# Reading a minibinder interface on a Kurthia STAS domain

The binder covers a patch near the C-terminal end of its target, a STAS domain protein from Kurthia. There a target helix presents proline, isoleucine, phenylalanine and valine side chains, bordered by charged residues and adjoined by loops, a short strand and a second helix.

Target sequence: MAQNLEDQITLLRHEIAQYKSIIKEMSVPLIESSLNNTLLMPLSGHLFQERITQIEAKLFNYLQEHRHVKTVIMDFTGISHKNTIMMSTDELSDALRNLHTTLTVVGIRVVYTGFQPEVIFNFVKSGFNEQLETYPTYRLALEHLYKELHFFTENLKNED

Starting binder sequence: SPTRAEIREFVYDLFVEALGEVFRRLAGHEEVTLEDLRRMRERAKVEYRRRYGLEIDDLAEEVFEELFAVFVKIWRELTGQ

In silico complex, binder last:
């Protein structure tokens, strides 16, 4: 009930703070990992359609300028179930599928890390049929990628 | 008696908890096998009866089968199986 000026100001301040938080969450850092060709994208905060569109635009602009990148790790450690409720599970799954498909078409390997159990359960239950390369943590993903590079290097030596 | 939607919600919560255990084991470099998943499903059925006071009728069994398939698919993606 916003029946006086002070109540209305309080409500507007809450709305402004909420909008500022949303705008801040639209930004996503892009971090080159210790693996030379791998980009880390740590996600946190609320996921909504406009944010995913902005993430896609930022990521592709970066990839155009950094052609050496061959793998993108999308780290969901900072995404809780409550951060996914601004979109239906189907909408979120479709948005991620579209991003995934676009990246793979241009030759980028996509790796997912840090899903909370309820989040990944919802994605798979919604019928996200793409094969997800996923690991419980970023550390485990890096360990796998590092072992993969070592195995590949050894096979090149042995073929000589 | 509960609706299919209510049963799905109950069973969903149990499999989410089991998936958390899978994550913890994998993060600790422990092997998690399909037999482990089957044991987790049976423990989930025991917990379903205990926590919700319900019997596992044909409808509940269908829901367990449906959500176990999702649970197994997630495990396959996590382990490369």
């Amino acid at each position: 009930m916003a029946q006086n000026l002070e109540d209305q100001i309080t409500l507007l301040r809450h709305e402004i703070a909420q909008y500022k938080s949303i705008i801040k969450e639209m930004s996503v850092p892009l971090i080159e990992s210790s693996l030379n060709n791998t980009l880390l994208m740590p996600l946190s905060g609320h996921l909504f359609q406009e944010r995913i569109t902005q993430i896609e635009a930022k990521l592709f602009n970066y990839l155009q300028e950094h052609r050496h990148v061959k793998t993108v790790i999308m780290d969901f450690t900072g995404i809780s179930h409550k951060n996914t409720i601004m979109m239906s599970t189907d909408e979120l799954s479709d948005a991620l599928r579209n991003l995934h498909t676009t990246l793979t078409v241009v030759g980028i390997r996509v790796v997912y890390t840090g899903f909370q159990p309820e989040v990944i359960f919802n994605f798979v239950k919604s019928g996200f049929n793409e094969q997800l390369e996923t690991y419980p943590t970023y550390r485990l993903a890096l360990e796998h990628l590092y072992k993969e590079l070592h195995f590949f290097t050894e096979n090149l030596k042995n073929e000589d | 008696s509960p609706t299919r939607a209510e049963i799905r919600e109950f069973v969903y919560d149990l499999f989410v908890e089991a998936l958390g255990e899978v994550f913890r084991r994998l993060a600790g470099h422990e092997e998690v096998t399909l037999e482990d998943l089957r044991r987790m499903r049976e423990r989930a059925k025991v917990e379903y009866r205990r926590r919700y006071g319900l019997e596992i009728d044909d409808l509940a069994e269908e829901v367990f089968e449906e959500l176990f398939a999702v649970f197994v698919k997630i495990w396959r993606e996590l382990t490369g199986q």

The 81-residue minibinder lays its first and third helices across this patch, and both touch target Phe121. All effects on binding described here come from a model that predicts structures, and neither the structures nor the outcomes have been measured in a laboratory. Each design is made from the current lead, the best sequence so far, and compared with it.

## 1. A27G and I74E

Pairing A27G in helix 1 with I74E in helix 3 gives a large predicted loss of binding. In the start, the backbone of Ala27 hydrogen-bonds to target Arg139, while Ile74 rests against target Ile120, Phe121 and Val124. The mutant cannot be placed reliably. Burying a charge among nonpolar groups is a likely cause, though glycine may also loosen helix 1.

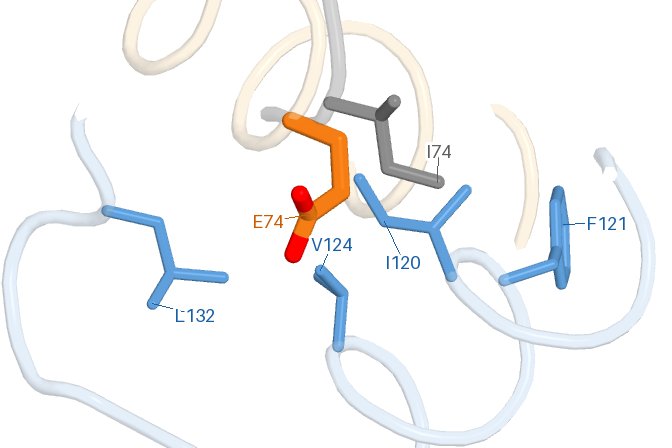
I74E is overlaid on the earlier pose, with the old side chain gray, the new one orange and target Ile120, Phe121, Val124 and Leu132 blue. Here and below, any dashes link polar atoms that lie close in one sampled model; the text counts only contacts that most of the models share.

## 2. Y12M and F23E

With Y12M and F23E, both in helix 1, the design is expected to be a much weaker binder. Tyr12 originally touches target Phe121 and hydrogen-bonds to Asn122, and Phe23 covers target Gln116, Pro117 and Ile120. No convincing complex emerges after the change. Either the missing hydroxyl or the new charge on a largely nonpolar surface could be responsible.

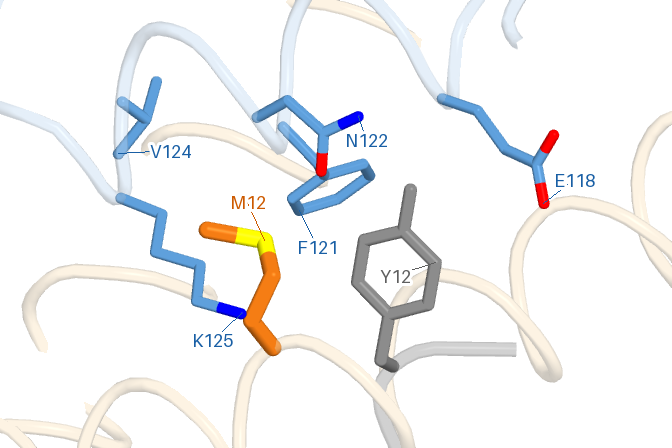
Y12M is shown beside target Glu118, Phe121, Asn122 and Lys125.

## 3. E77H

E77H, in helix 3, is predicted to boost binding greatly, and this design becomes the current lead. Histidine, like glutamate before it, lies against target Leu132 and hydrogen-bonds to its backbone. Elsewhere, binder Phe23 loses touch with target Gln116. These contacts do not explain the gain, although removing a negative charge near target Glu130 may help.

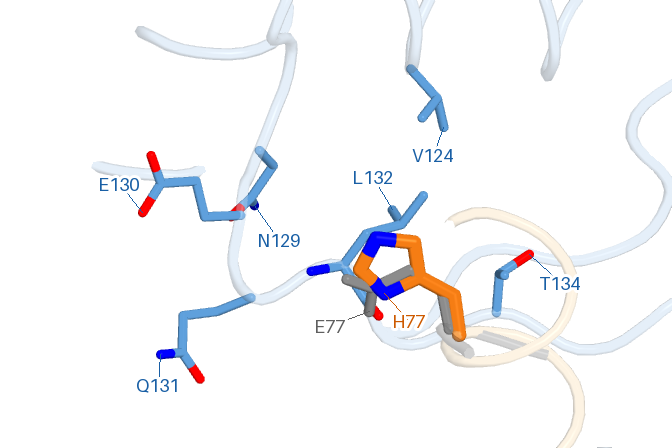
E77H appears with target Val124, Glu130, Leu132 and Thr134.

## 4. V16E

V16E, in helix 1, is predicted to diminish binding sharply. Valine sits against target Pro117, Glu118 and Phe121, whereas the glutamate version has no dependable placement. A carboxylate here would probably lose its surrounding water while facing another acid, target Glu118.

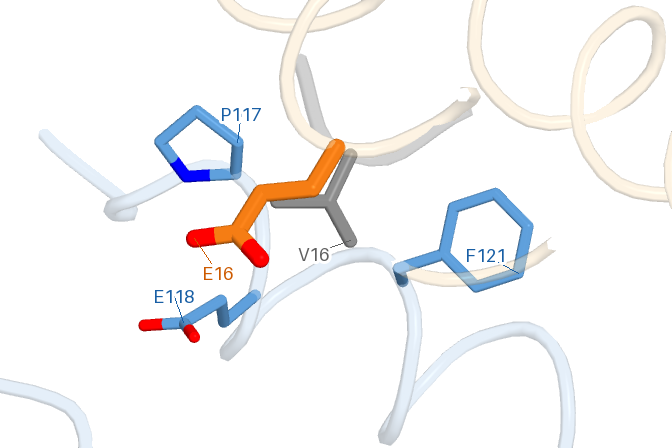
V16E is overlaid on the earlier pose beside target Pro117, Glu118 and Phe121.

## 5. Y12F and E66Q

Combining Y12F in helix 1 with E66Q in helix 3 brings a large predicted loss. Phe12 still touches target Phe121 and Asn122 and adds Glu118, but cannot make tyrosine's hydrogen bond to Asn122. Target Phe121 trades contact with binder Val16 for binder Phe71, and position 66 has no consistent target contact in either form. The lost hydrogen bond is a plausible cause, but the two mutations are not tested separately.

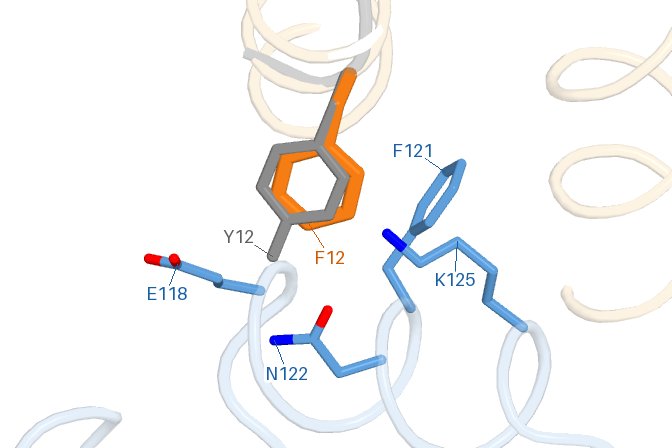
Y12F is drawn with target Glu118, Phe121, Asn122 and Lys125.

## 6. V70M

The helix 3 mutant V70M is expected to be a far weaker binder. Val70 nestles among target Phe121, Val124 and Lys125, and with methionine the model finds no trustworthy binding arrangement. Both side chains are nonpolar, which suggests that the longer one simply does not fit.

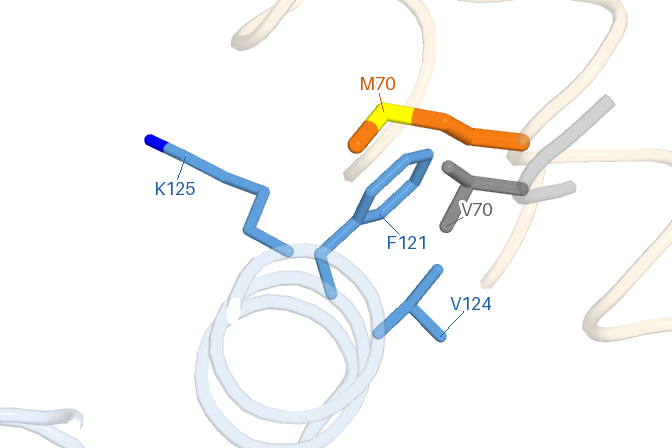
V70M is shown with target Phe121, Val124 and Lys125.

## 7. L19K

A large predicted loss follows L19K in helix 1. Leu19 leans on target Pro117 in the current lead, while the mutant's position on the target is uncertain. A proline ring offers nothing to compensate lysine's charge, so partial burial is probably costly.

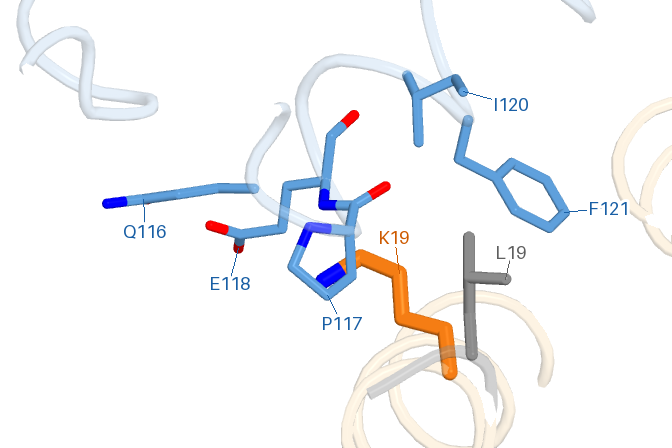
L19K is overlaid on the earlier pose near target Pro117, Ile120 and Phe121.

## 8. I74V

I74V, in helix 3, leaves predicted binding essentially unchanged and is not carried forward. Valine is one carbon smaller but reaches the same target residues, Ile120, Phe121 and Val124. Nearby contacts shift both ways: for example, binder Leu19 and Phe71 gain target Phe121, while binder Leu78 loses target Tyr135. The site appears to accept either compact, branched side chain.

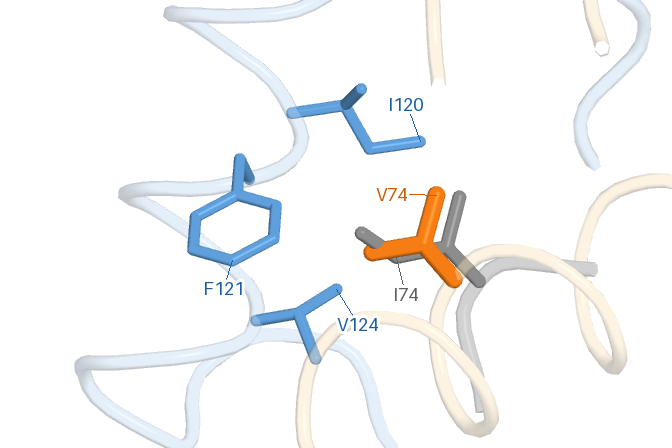
I74V appears beside target Ile120, Phe121 and Val124.

## 9. F23H and H77N

Together, F23H in helix 1 and H77N in helix 3 are predicted to diminish binding greatly. His23 keeps phenylalanine's contacts with target Pro117 and Pro136 but loses Ile120. Asn77 preserves both the contact with target Leu132 and the hydrogen bond to its backbone. A polar ring may suit position 23 poorly, or asparagine may lack some advantage of histidine at 77; this pair cannot tell us which.

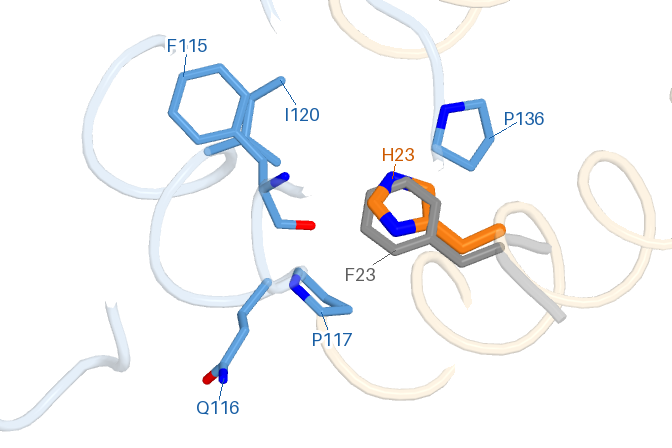
F23H is drawn with target Phe115, Pro117, Ile120 and Pro136.

## 10. Y12E and L67D

Y12E in helix 1 and L67D in helix 3 yield a predicted gain, and both join His77 in the current lead. Previously, Tyr12 hydrogen-bonds to target Asn122, Leu67 touches target Lys125, and both meet target Phe121. The two acids keep the Phe121 contacts, and each forms a salt bridge with Lys125. Pairing opposite charges seems to more than repay the lost Asn122 bond, perhaps partly because binder Arg8 puts another positive charge near that lysine.

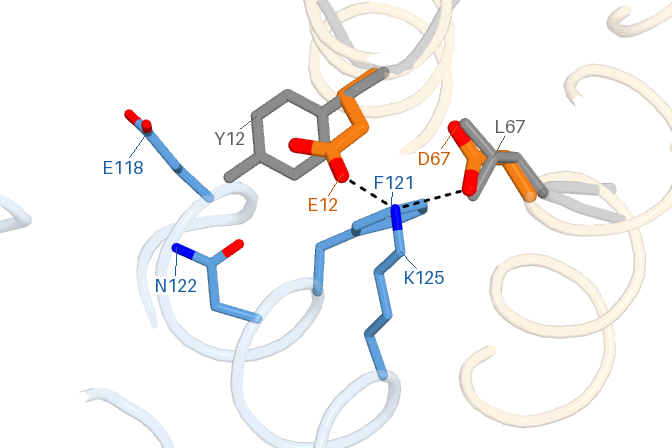
Y12E and L67D are shown with target Glu118, Phe121, Asn122 and Lys125.

## 11. D67L

D67L, which restores leucine in helix 3, makes no appreciable difference to predicted binding, so the current lead keeps Asp67. Leucine retains the contact with target Phe121 but gives up the salt bridge to Lys125. This reversal separates the previous pair of mutations: since Asp67 is dispensable, Y12E appears to supply most of their gain.

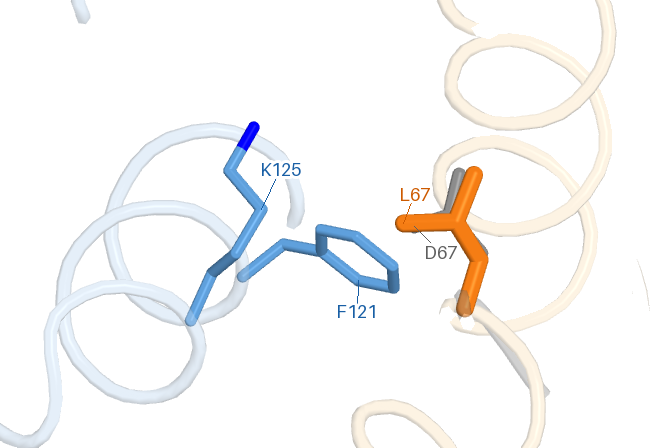
D67L appears next to target Phe121 and Lys125.

## 12. F23M

With F23M in helix 1, the design is expected to be a stronger binder, and it takes over as the current lead. Phe23 contacts target Pro117 and Ile120, whereas Met23 spans target Pro117 and Pro136. Binder Lys73 also gains a salt bridge with target Glu130. His23 touches the same two prolines in design 9, so any local benefit probably comes from methionine's flexible, nonpolar character rather than from merely reaching them.

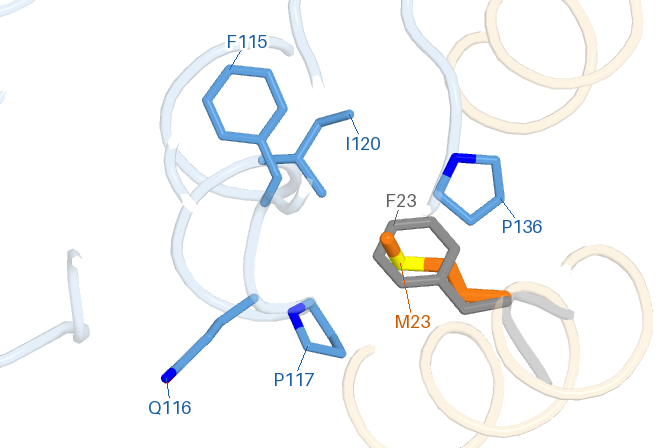
F23M is shown among target Phe115, Pro117, Ile120 and Pro136.

## 13. A27V

Predicted binding holds steady with A27V in helix 1, and alanine stays. The backbone hydrogen bond to target Arg139 gives way to glancing contacts with target Pro136, Thr137, Arg139 and Leu140. Binder Leu19 also loses target Phe121, and binder His29 loses its hydrogen bond to target Glu143. The contacts leave it unclear why these losses cost so little.

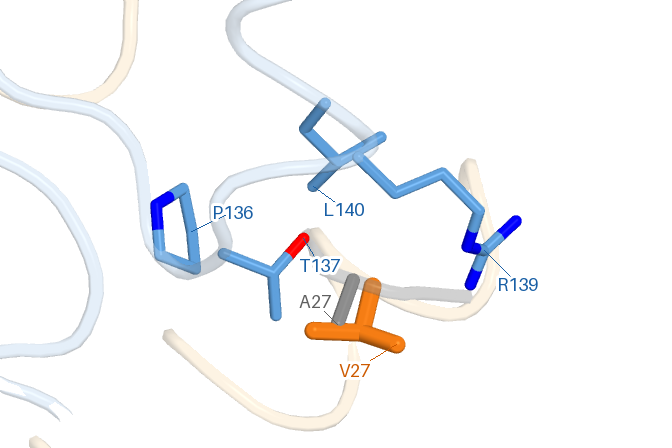
A27V is drawn with target Pro136, Thr137, Arg139 and Leu140.

## 14. I74W

I74W, in helix 3, produces a large predicted loss. Isoleucine fits against target Ile120, Phe121 and Val124, but the tryptophan mutant settles into no reliable complex. Given that valine is tolerated here, the likeliest reading is that the bulky indole ring overfills the space.

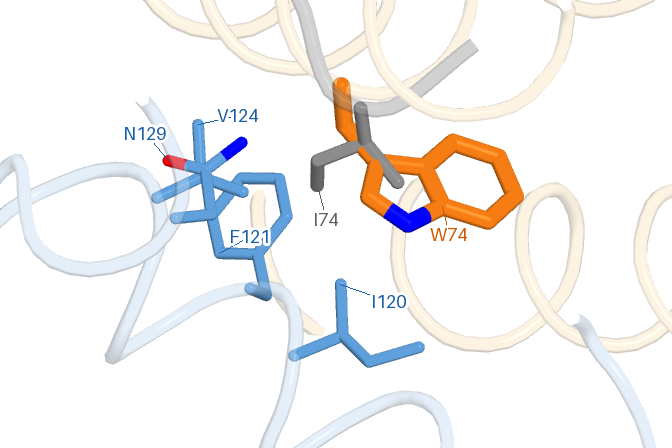
I74W appears with target Ile120, Phe121, Val124 and Asn129.

## 15. L19M

L19M, in helix 1, is predicted to diminish binding and is not kept. Leucine bridges target Pro117 and Phe121, while methionine touches only Pro117. Binder Met23, one helical turn away, also shifts from target Pro136 to Ile120. Leucine's branched shape may fill this space better and help position its neighbor.

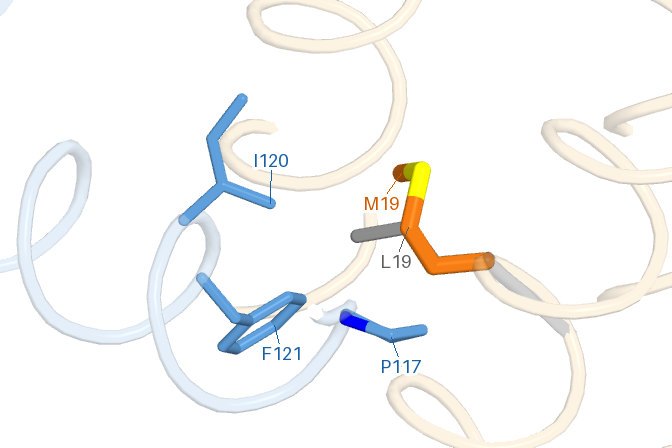
L19M is shown beside target Pro117, Ile120 and Phe121.

## What this target wants from a binder

The best overall is design 12, which carries Y12E, F23M, L67D and E77H. Its interface is modelled with confidence, and it is expected to be a much stronger binder than the start.

Final binder sequence: SPTRAEIREFVEDLFVEALGEVMRRLAGHEEVTLEDLRRMRERAKVEYRRRYGLEIDDLAEEVFEEDFAVFVKIWRHLTGQ

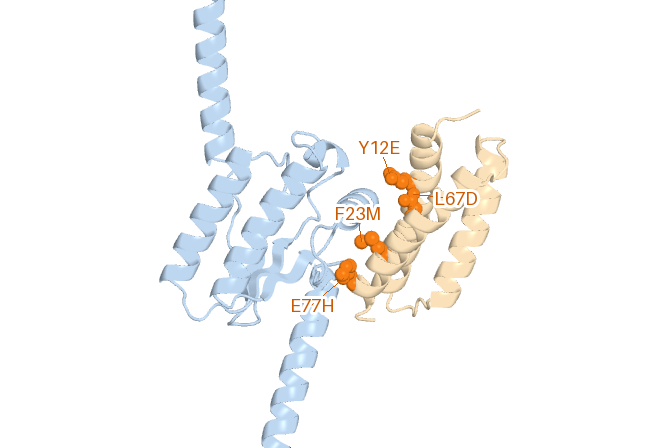
The final complex shows the target in pale blue and the binder in pale orange, with the side chains changed by Y12E, F23M, L67D and E77H as orange spheres.

The predictions favor a closely fitted nonpolar center over target Pro117, Ile120, Phe121 and Val124. On the binder, that means valine at 16 and 70, leucine at 19, isoleucine or valine at 74, and methionine in preference to phenylalanine at 23. Binder Phe15 adds to the cover over target Phe121, and Leu26 and Leu78 extend it to target Pro136, though none of these three is varied.

Around that center, the predictions favor glutamate at binder position 12, paired with target Lys125, and histidine at 77, beside target Leu132. Binder position 67 accepts aspartate or leucine when Glu12 is present, and 27 accepts alanine or valine.

They disfavor charge in the center, most clearly at binder positions 16 and 19 and, on the evidence of paired mutations, at 23 and 74. Nonpolar replacements at 12 also fare poorly, again only in pairs. Even within the center, nonpolar character alone is not enough: methionine at 19 or 70 and tryptophan at 74 are all predicted to weaken binding.